Designing a minibinder against FlgN

An arginine stands in a short loop at an otherwise largely helical site on our target, the flagellar biosynthesis protein FlgN. The helices around it mix hydrophobic side chains with polar and charged ones.

The target sequence: MNEFITVIEDLTELFQELIQIEQTKLEAVKKNRITYVEDCMNKEQAAILKLRGLERKRELCQEKLGFEGDTFQVILSKISGEEHIMLKGMFNTLSDHVRLFQEINDSARTMIEINLHKINTAINNSQDGTKKDKKQWGGQL

The starting binder, 71 residues long: SIIIAQILELQSMAMLEEEEKLTEEELEAMSEEELEELHEALVEKLKRFRKYLKGAQQMASGPFGGNVRFQ

Predicted starting complex, target first:
Amino acid sequence: MNEFITVIEDLTELFQELIQIEQTKLEAVKKNRITYVEDCMNKEQAAILKLRGLERKRELCQEKLGFEGDTFQVILSKISGEEHIMLKGMFNTLSDHVRLFQEINDSARTMIEINLHKINTAINNSQDGTKKDKKQWGGQL
Amino acid sequence: SIIIAQILELQSMAMLEEEEKLTEEELEAMSEEELEELHEALVEKLKRFRKYLKGAQQMASGPFGGNVRFQ
């Protein structure tokens, strides 16, 4: 139980870090700060590797406790008393952090898609559009 | 001047900071070789940024993206 609680706390802390990275990335995309976007993506990739490690630890902890493959809702249905109240609070906090991260990440993705379209248009127009659409890539991959 | 127009378009259509942009007057003061180098650098910068933005798109569905375990 203590190991499982620690993993949930570590996941919550990691998602707080991810939220901060995503907020910075969104602002960098809005301000066209290419090097800052690159820095945020590198930090995000490192945090995602940590996330994979914590997710594996969470799965192992749940297996040791008899909650193999269980969702948080199912786990809460199997626990009562003070542990139920505490875990419900911890699961709610983590879920809120995950939801906020996803929301900010979706906003950054949308802004990136808009800017990708603008970049492609600018590149195409700068090359005068006449011979740049030759099929250089079509025969390979 | 064709190359200057292309540089201005790349700067205006790209996600560059205002202080990184050169004015038309500044570009007109540059040699043809300098303009060609700048144009090539801008195109490569935009292609690099495009690569990074595509990478960022691919990271949106991490281990928790489609997972319902945190409901």

All structures here are modelled, and every verdict on binding is a prediction drawn from them rather than a measurement.

At the start, the binder meets that arginine, target R33, with the loop after its helix 1, while its helices 1 and 3 lie against the target's helices. Each design is made from, and compared with, the best one so far, called the working design.

1. Q: What does L16S do in the binder loop after helix 1? A: It is predicted to improve binding. The leucine has no lasting contact with the target, whereas the serine brushes target K31, N32 and R33. The salt bridge to R33 passes from binder E17 to E18, and binder L10 and M15 lose some packing. A small polar residue may suit this polar stretch better. L16S enters the working design.

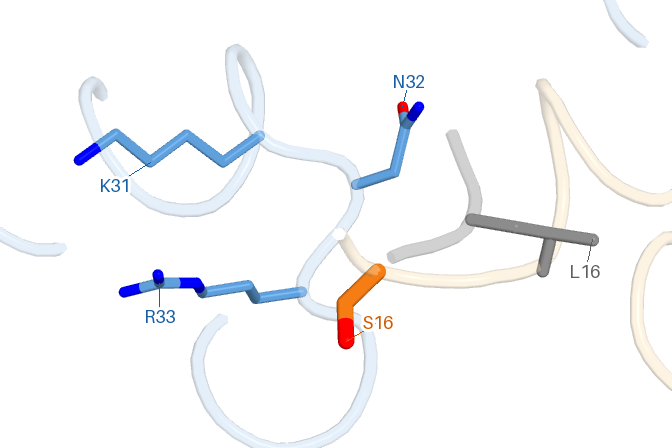
L16S near target K31, N32 and R33, with the old binder laid onto the new pose, the old side chain gray, the new one orange and target residues blue. Here and below, any dashes link polar atoms that lie close in one sampled model; only those that persist from model to model count as bonds in the text.

2. Q: Suppose we combine Q6A in helix 1 with Q57Y in helix 3? A: Predicted binding is about the same. Alanine gives up the glutamine's hydrogen bond to the backbone of target N125 and its packing against S126. At position 57, fleeting contacts give way to a tyrosine resting on target R109, I112 and E113. Loss and gain may cancel, and neither mutation is kept.

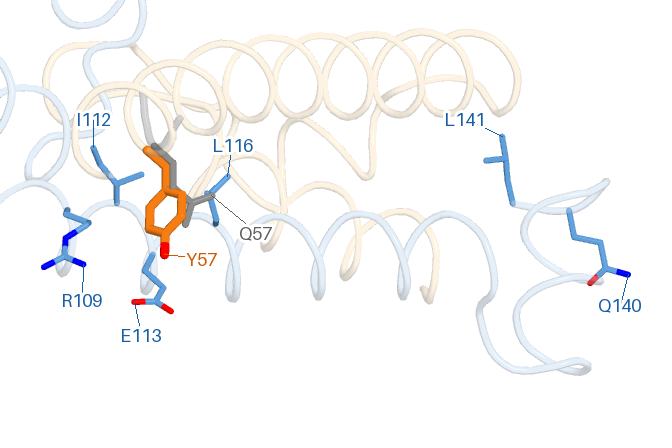
Q57Y with target R109, I112, E113 and L116.

3. Q: How do M13A in helix 1 and Y52T in helix 3 fare together? A: Predicted affinity rises sharply. Methionine lies against target K118 and A122, which alanine only grazes, and binder E9 gains contacts with target A122 and N125. Threonine preserves the tyrosine's contacts with target I34 and E38, hydrogen bond included, and adds V37. Its methyl and hydroxyl plausibly match this mixed surface, but the credit cannot be divided between the mutations. Both are carried forward.

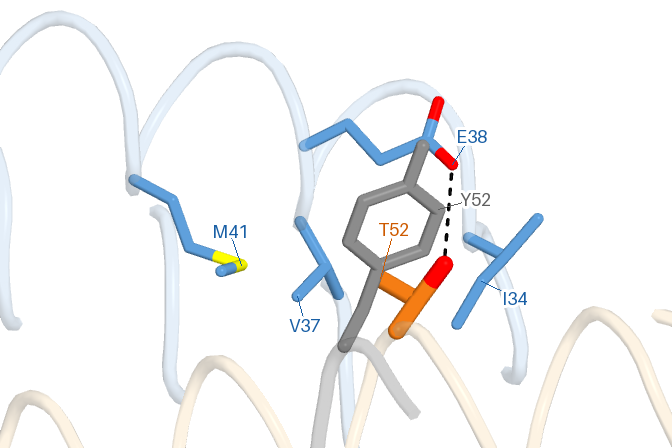
Y52T among target I34, V37, E38 and M41.

4. Q: What follows from two aromatic mutations, E9Y in helix 1 and L53W in helix 3? A: Computed binding goes far down. Position 9 loses its packing against target A122 and its hydrogen bond to N125. Leucine 53 sits against target I34, I112 and L116, but tryptophan merely skims N105, and the whole binder shifts. The large ring may not fit the leucine's place, though either mutation could be responsible. Both are dropped.

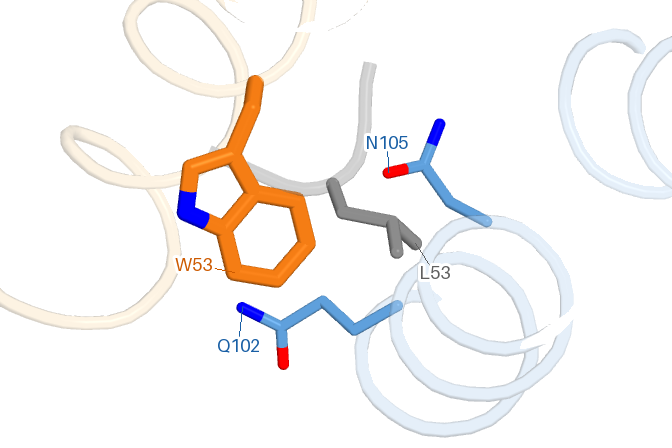
L53W near target Q102 and N105, with the old binder overlaid on the new pose.

5. Q: And G66Y, in the loop that forms the binder's tail? A: Predicted affinity holds roughly level. Glycine makes only glancing contact with target Q102, while tyrosine lies against F15, L51 and E55 and hydrogen-bonds to E55. Binder Q71 leaves target T71. The contacts do not explain why the added packing earns nothing, and glycine stays.

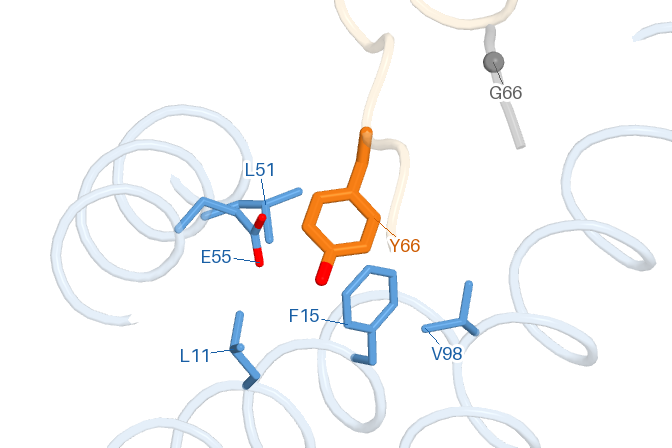
G66Y with target F15, L51 and E55, the old binder superimposed on the new pose.

6. Q: What happens when L53K is the only mutation? A: Predicted binding is weaker. From helix 3, lysine still reaches target I34 and L116 and forms hydrogen bonds to N32 and N115, but it loses the leucine's contact with I112. Those bonds probably fail to repay the cost of bringing a charge into a hydrophobic patch. The working design keeps leucine.

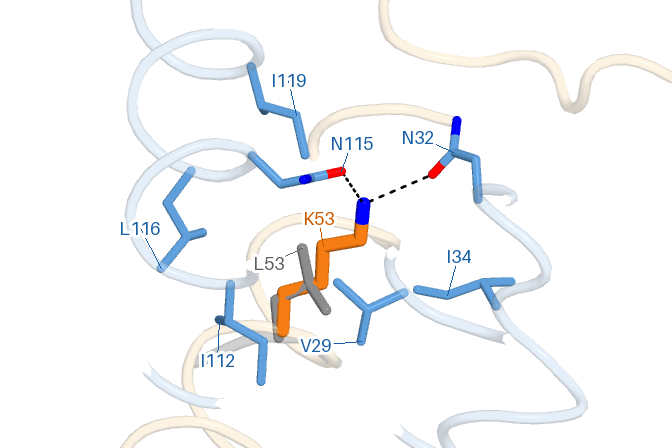
L53K among target N32, I34, I112, N115 and L116.

7. Q: Where does M59L, late in helix 3, leave us? A: Computed binding is essentially unchanged. Leucine covers target M41, E44 and Q45 as methionine does and also reaches I48, while the backbone of binder A60 loses its hydrogen bond to target R109. These hydrophobic side chains of similar size appear interchangeable here. The mutation is not adopted.

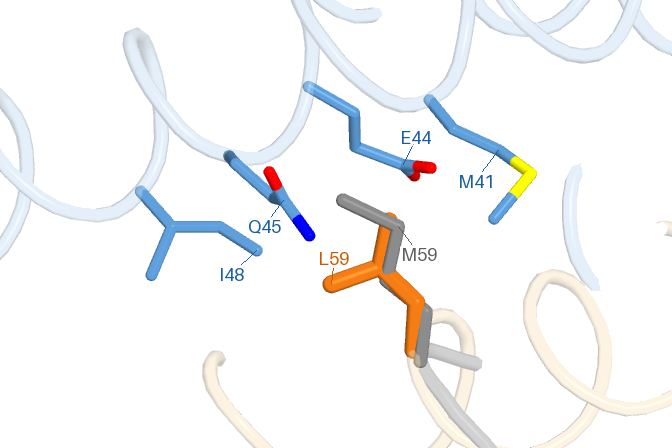
M59L beside target M41, E44, Q45 and I48.

8. Q: What is the effect of E18A, in the loop after helix 1? A: There is little change in predicted binding. Glutamate forms a salt bridge with target R33, and alanine makes no stable contact in its place. An exposed ion pair often contributes little because water solvates both partners well, which may be the case here. E18 remains.

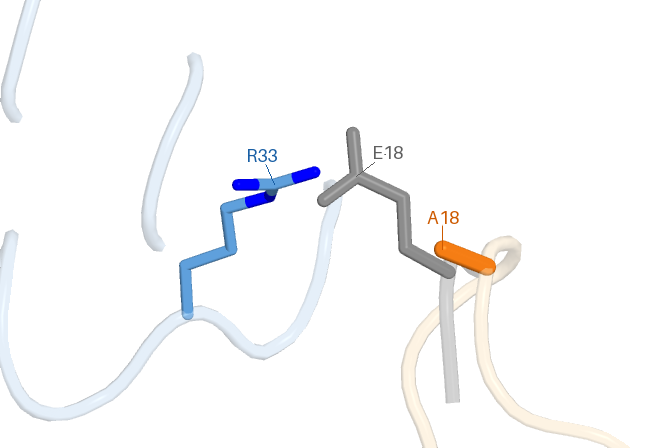
E18A and target R33.

9. Q: How about E17K in that loop together with L46F in helix 3? A: The pair is predicted to impair binding severely. Position 17 loses a faint contact with target K31. Leucine 46 spans target I119 and I123, whereas phenylalanine holds only I123. The ring may be too bulky, and lysine may be unwelcome near target K31 and R33, but this design cannot separate the two effects. Neither mutation is retained.

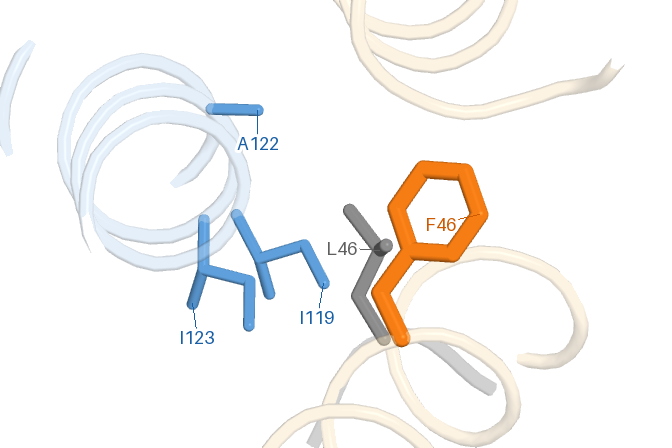
L46F next to target I119, A122 and I123.

10. Q: What comes of L22P, farther along the same loop? A: Predicted affinity stays about where it was. Neither leucine nor proline has a persistent contact with the target. Elsewhere, binder A13 gains packing against target I119 and binder A60 loses its backbone bond to target R109. The loop seems to tolerate proline's restricted backbone, but the working design stands.

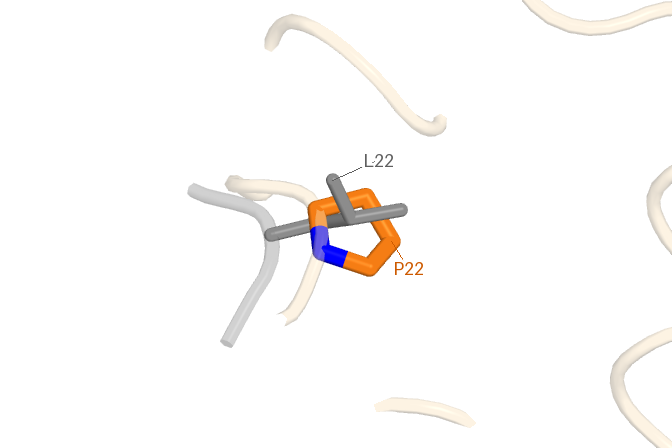
L22P, with no target residue near enough to be drawn.

11. Q: What would you expect from F64A in the tail? A: Computed binding hardly moves. Phenylalanine nestles among target L18, I48, L51 and F101, and alanine retains only F101. Binder Q71 meanwhile trades target T71 for S95. Perhaps the tail rearranges to compensate, or perhaps its contacts contribute little. F64 is left in place.

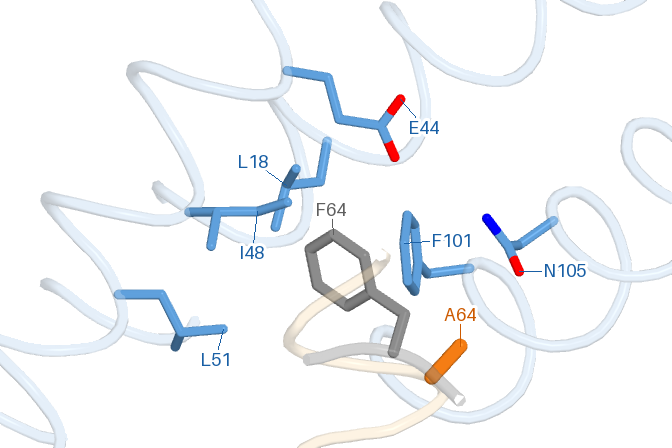
F64A with target L18, I48, L51 and F101.

12. Q: Back in the loop after helix 1, how does E17Y compare? A: It comes out about even in predicted binding. Glutamate only grazes target K31, while tyrosine settles against it, and binder Q6 gains a hydrogen bond to the backbone of target S126. An aromatic ring can lie along a lysine's carbon chain, but that seems worth little here. The mutation is set aside.

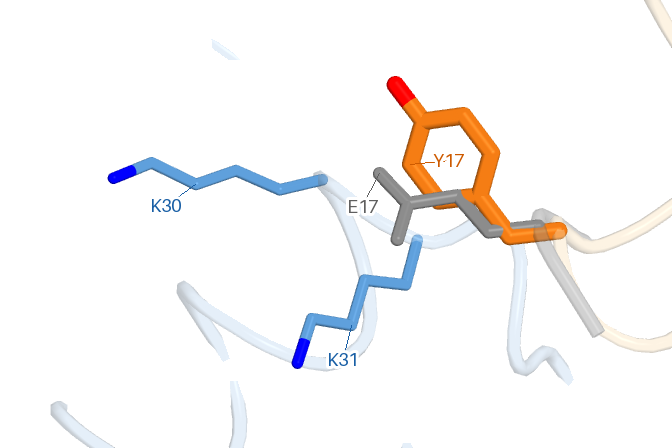
E17Y beside target K30 and K31.

13. Q: What about F70H, near the tip of the tail? A: Predicted binding is much as before. Phenylalanine contacts the hydrophobic target residues F15, F72, L94 and V98; the more polar histidine leaves them and just skims T71. Binder N67 gains a hydrogen bond to target E59, and binder Q71 moves against target F72. As with F64A, this suggests an adaptable tail. We keep phenylalanine.

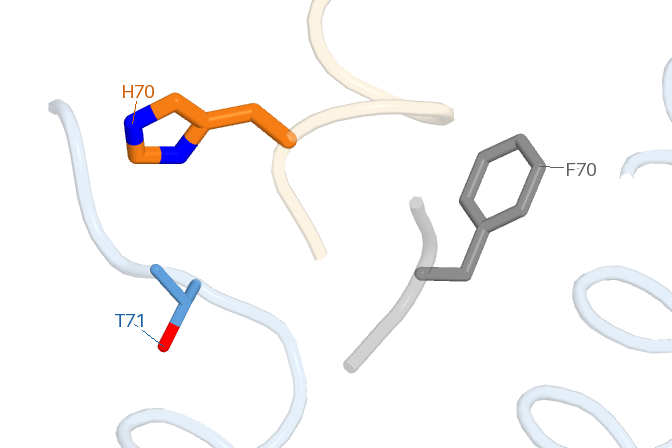
F70H near target T71, with the old binder placed onto the new pose.

14. Q: What do Q6N in helix 1 and T52R in helix 3 give? A: Predicted affinity falls steeply. Asparagine maintains the glutamine's contact with target S126. Arginine makes a salt bridge with target E38 but gives up the threonine's packing against I34 and V37. That loss makes position 52 the likelier cause, although Q6N cannot be cleared. Both are discarded.

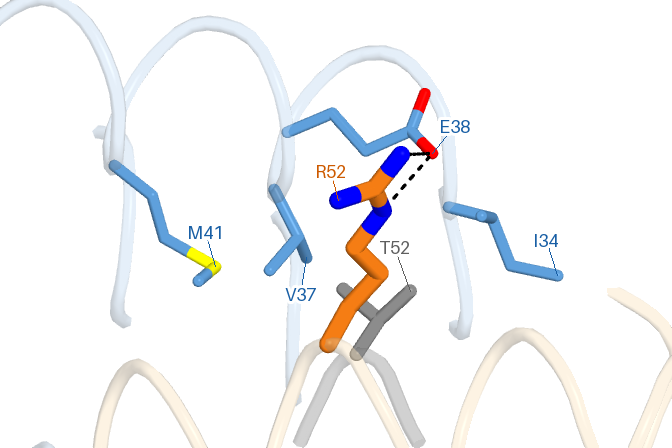
T52R with target I34, V37, E38 and M41.

15. Q: How does the interface respond to L46A in helix 3? A: Computed binding goes up. Alanine keeps the leucine's contact with target I123 and releases I119. Binder A13 now reaches I119 and makes a backbone hydrogen bond to target N32, and the backbones of binder E17 and target K31 bond as well, though binder L10 and A60 each lose some contact. A smaller side chain may let the neighbouring segment seat better, a reading that also fits the design containing L46F. L46A joins the working design.

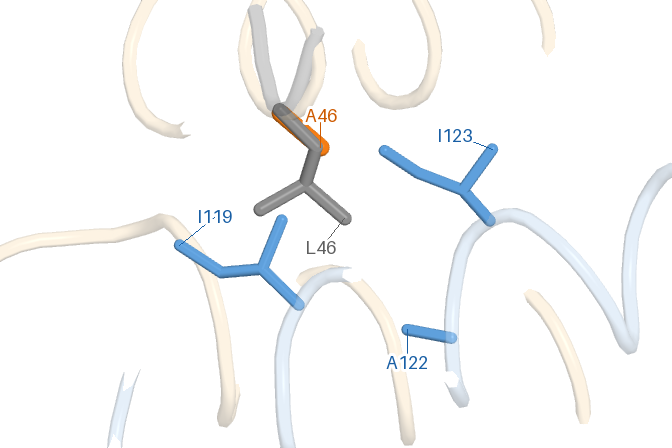
L46A beside target I119, A122 and I123.

16. Q: Take two helix 3 mutations, L53V and A56E: what is the result? A: Predicted binding is far weaker. Valine stays against target I112 and L116 but loses N115. Alanine 56 rests on target M41; glutamate extends to I112 and forms a salt bridge with K25, yet also comes close to the like charge of E44. Repulsion, a partly buried charge and valine's shorter reach could all contribute. Neither mutation goes forward.

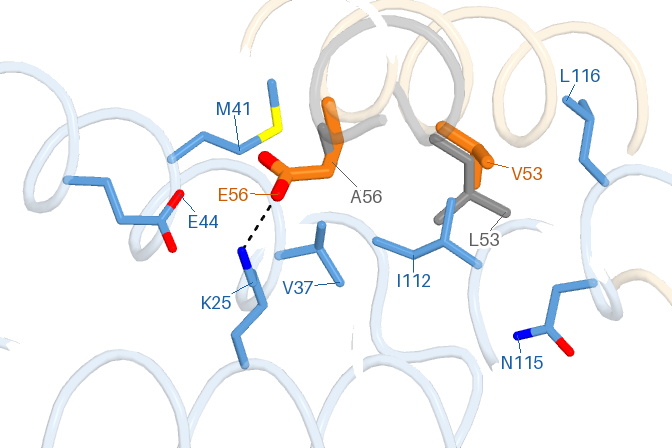
A56E and L53V among target K25, M41, E44, I112, N115 and L116.

17. Q: What if E9Q in helix 1 accompanies F49R in helix 3? A: Computed binding is nearly the same. Glutamine reproduces the glutamate's packing against target A122 and its hydrogen bond to N125, so the charge seems unnecessary. Arginine keeps the phenylalanine's contact with target I34 but loses N32 and I119. The contacts leave it unclear why this costs so little. The working design is unaltered.

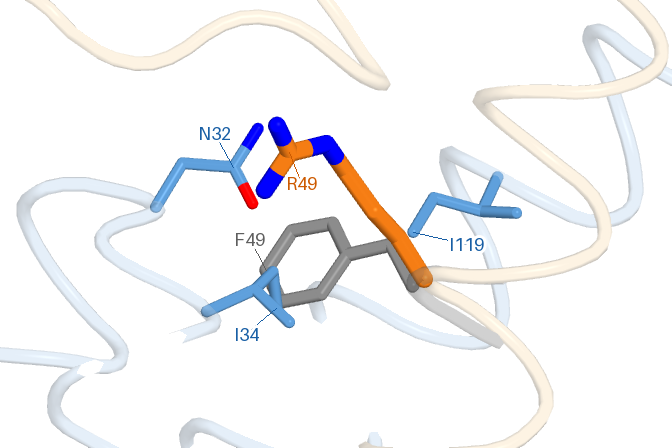
F49R near target N32, I34 and I119.

18. Q: How does T52K do by itself in helix 3? A: It is predicted to impair binding. Lysine forms a salt bridge with target E38 and still touches I34, but the threonine's contact with V37 disappears, as does the backbone bond from binder A13 to target N32. Taken with the arginine design, this suggests that a compact fit matters more here than charge pairing. Threonine stays.

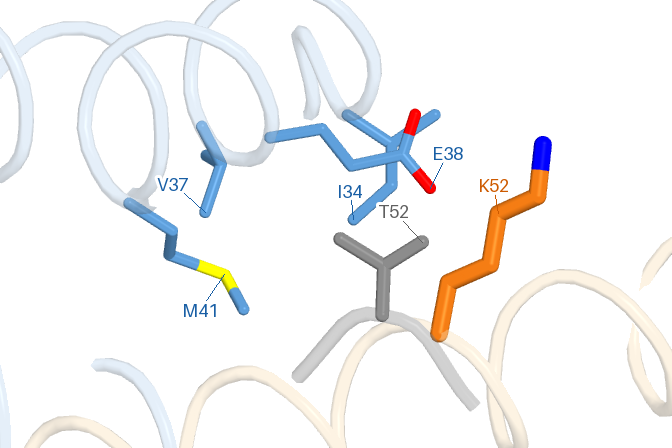
T52K among target I34, V37, E38 and M41.

19. Q: What do we get from S16T in the loop after helix 1 and Q57T in helix 3? A: Predicted affinity falls. Serine lightly touches target K31, N32 and R33, while threonine leans on R33, and the backbone bond between binder E17 and target K31 is lost. At position 57, packing against target L116 fades to slight contact with I112 and L116. A disturbed loop or the shorter reach from the helix could be the cause, and neither mutation is kept.

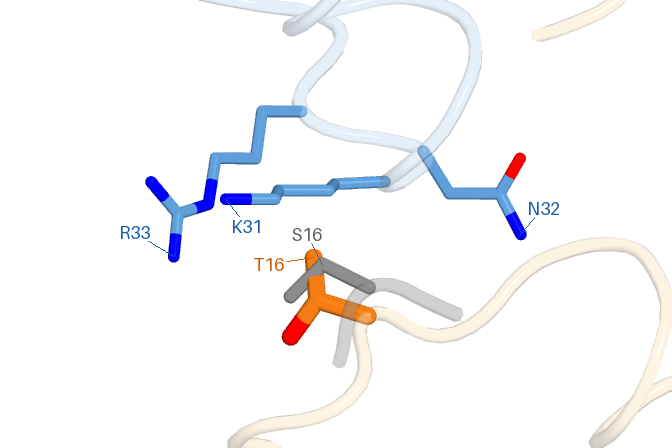
S16T near target K31, N32 and R33.

The best design overall is design 15, which carries M13A, L16S, L46A and Y52T. Its predicted binding is far stronger than that of the start, and its interface is modelled with confidence.

Its sequence: SIIIAQILELQSAAMSEEEEKLTEEELEAMSEEELEELHEALVEKAKRFRKTLKGAQQMASGPFGGNVRFQ

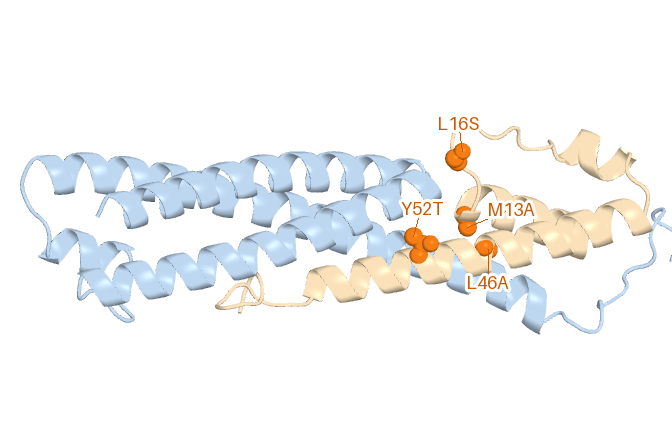
The whole final complex, with the target pale blue, the binder pale orange and the side chains that differ from the start as orange spheres.

So what does FlgN want from a binder? The predictions favor an interface carried by binder helix 3, with compact, uncharged side chains at its centre. Position 53 suits leucine, against target I112, N115 and L116. Position 52 suits threonine, which touches target I34 and V37 while hydrogen-bonding to E38. Alanine is favored at 46, opposite target I123, and remains at 56, opposite target M41.

Alongside that helix, the predictions favor serine at binder position 16 and, on the evidence of a paired mutation, alanine at 13. Small residues in this region may help the binder's backbone bond to target K31 and N32. At binder position 9, either glutamate or glutamine supplies the hydrogen bond to target N125.

The predictions argue against lysine at binder positions 52 and 53, even when it brings new polar contacts. Paired mutations also cast doubt on arginine at 52, large rings at 46 or 53, and glutamate at 56. The tail mutations and the salt bridge to target R33 make little computed difference, so the predictions favor attending first to the size and fit of the side chains on helix 3.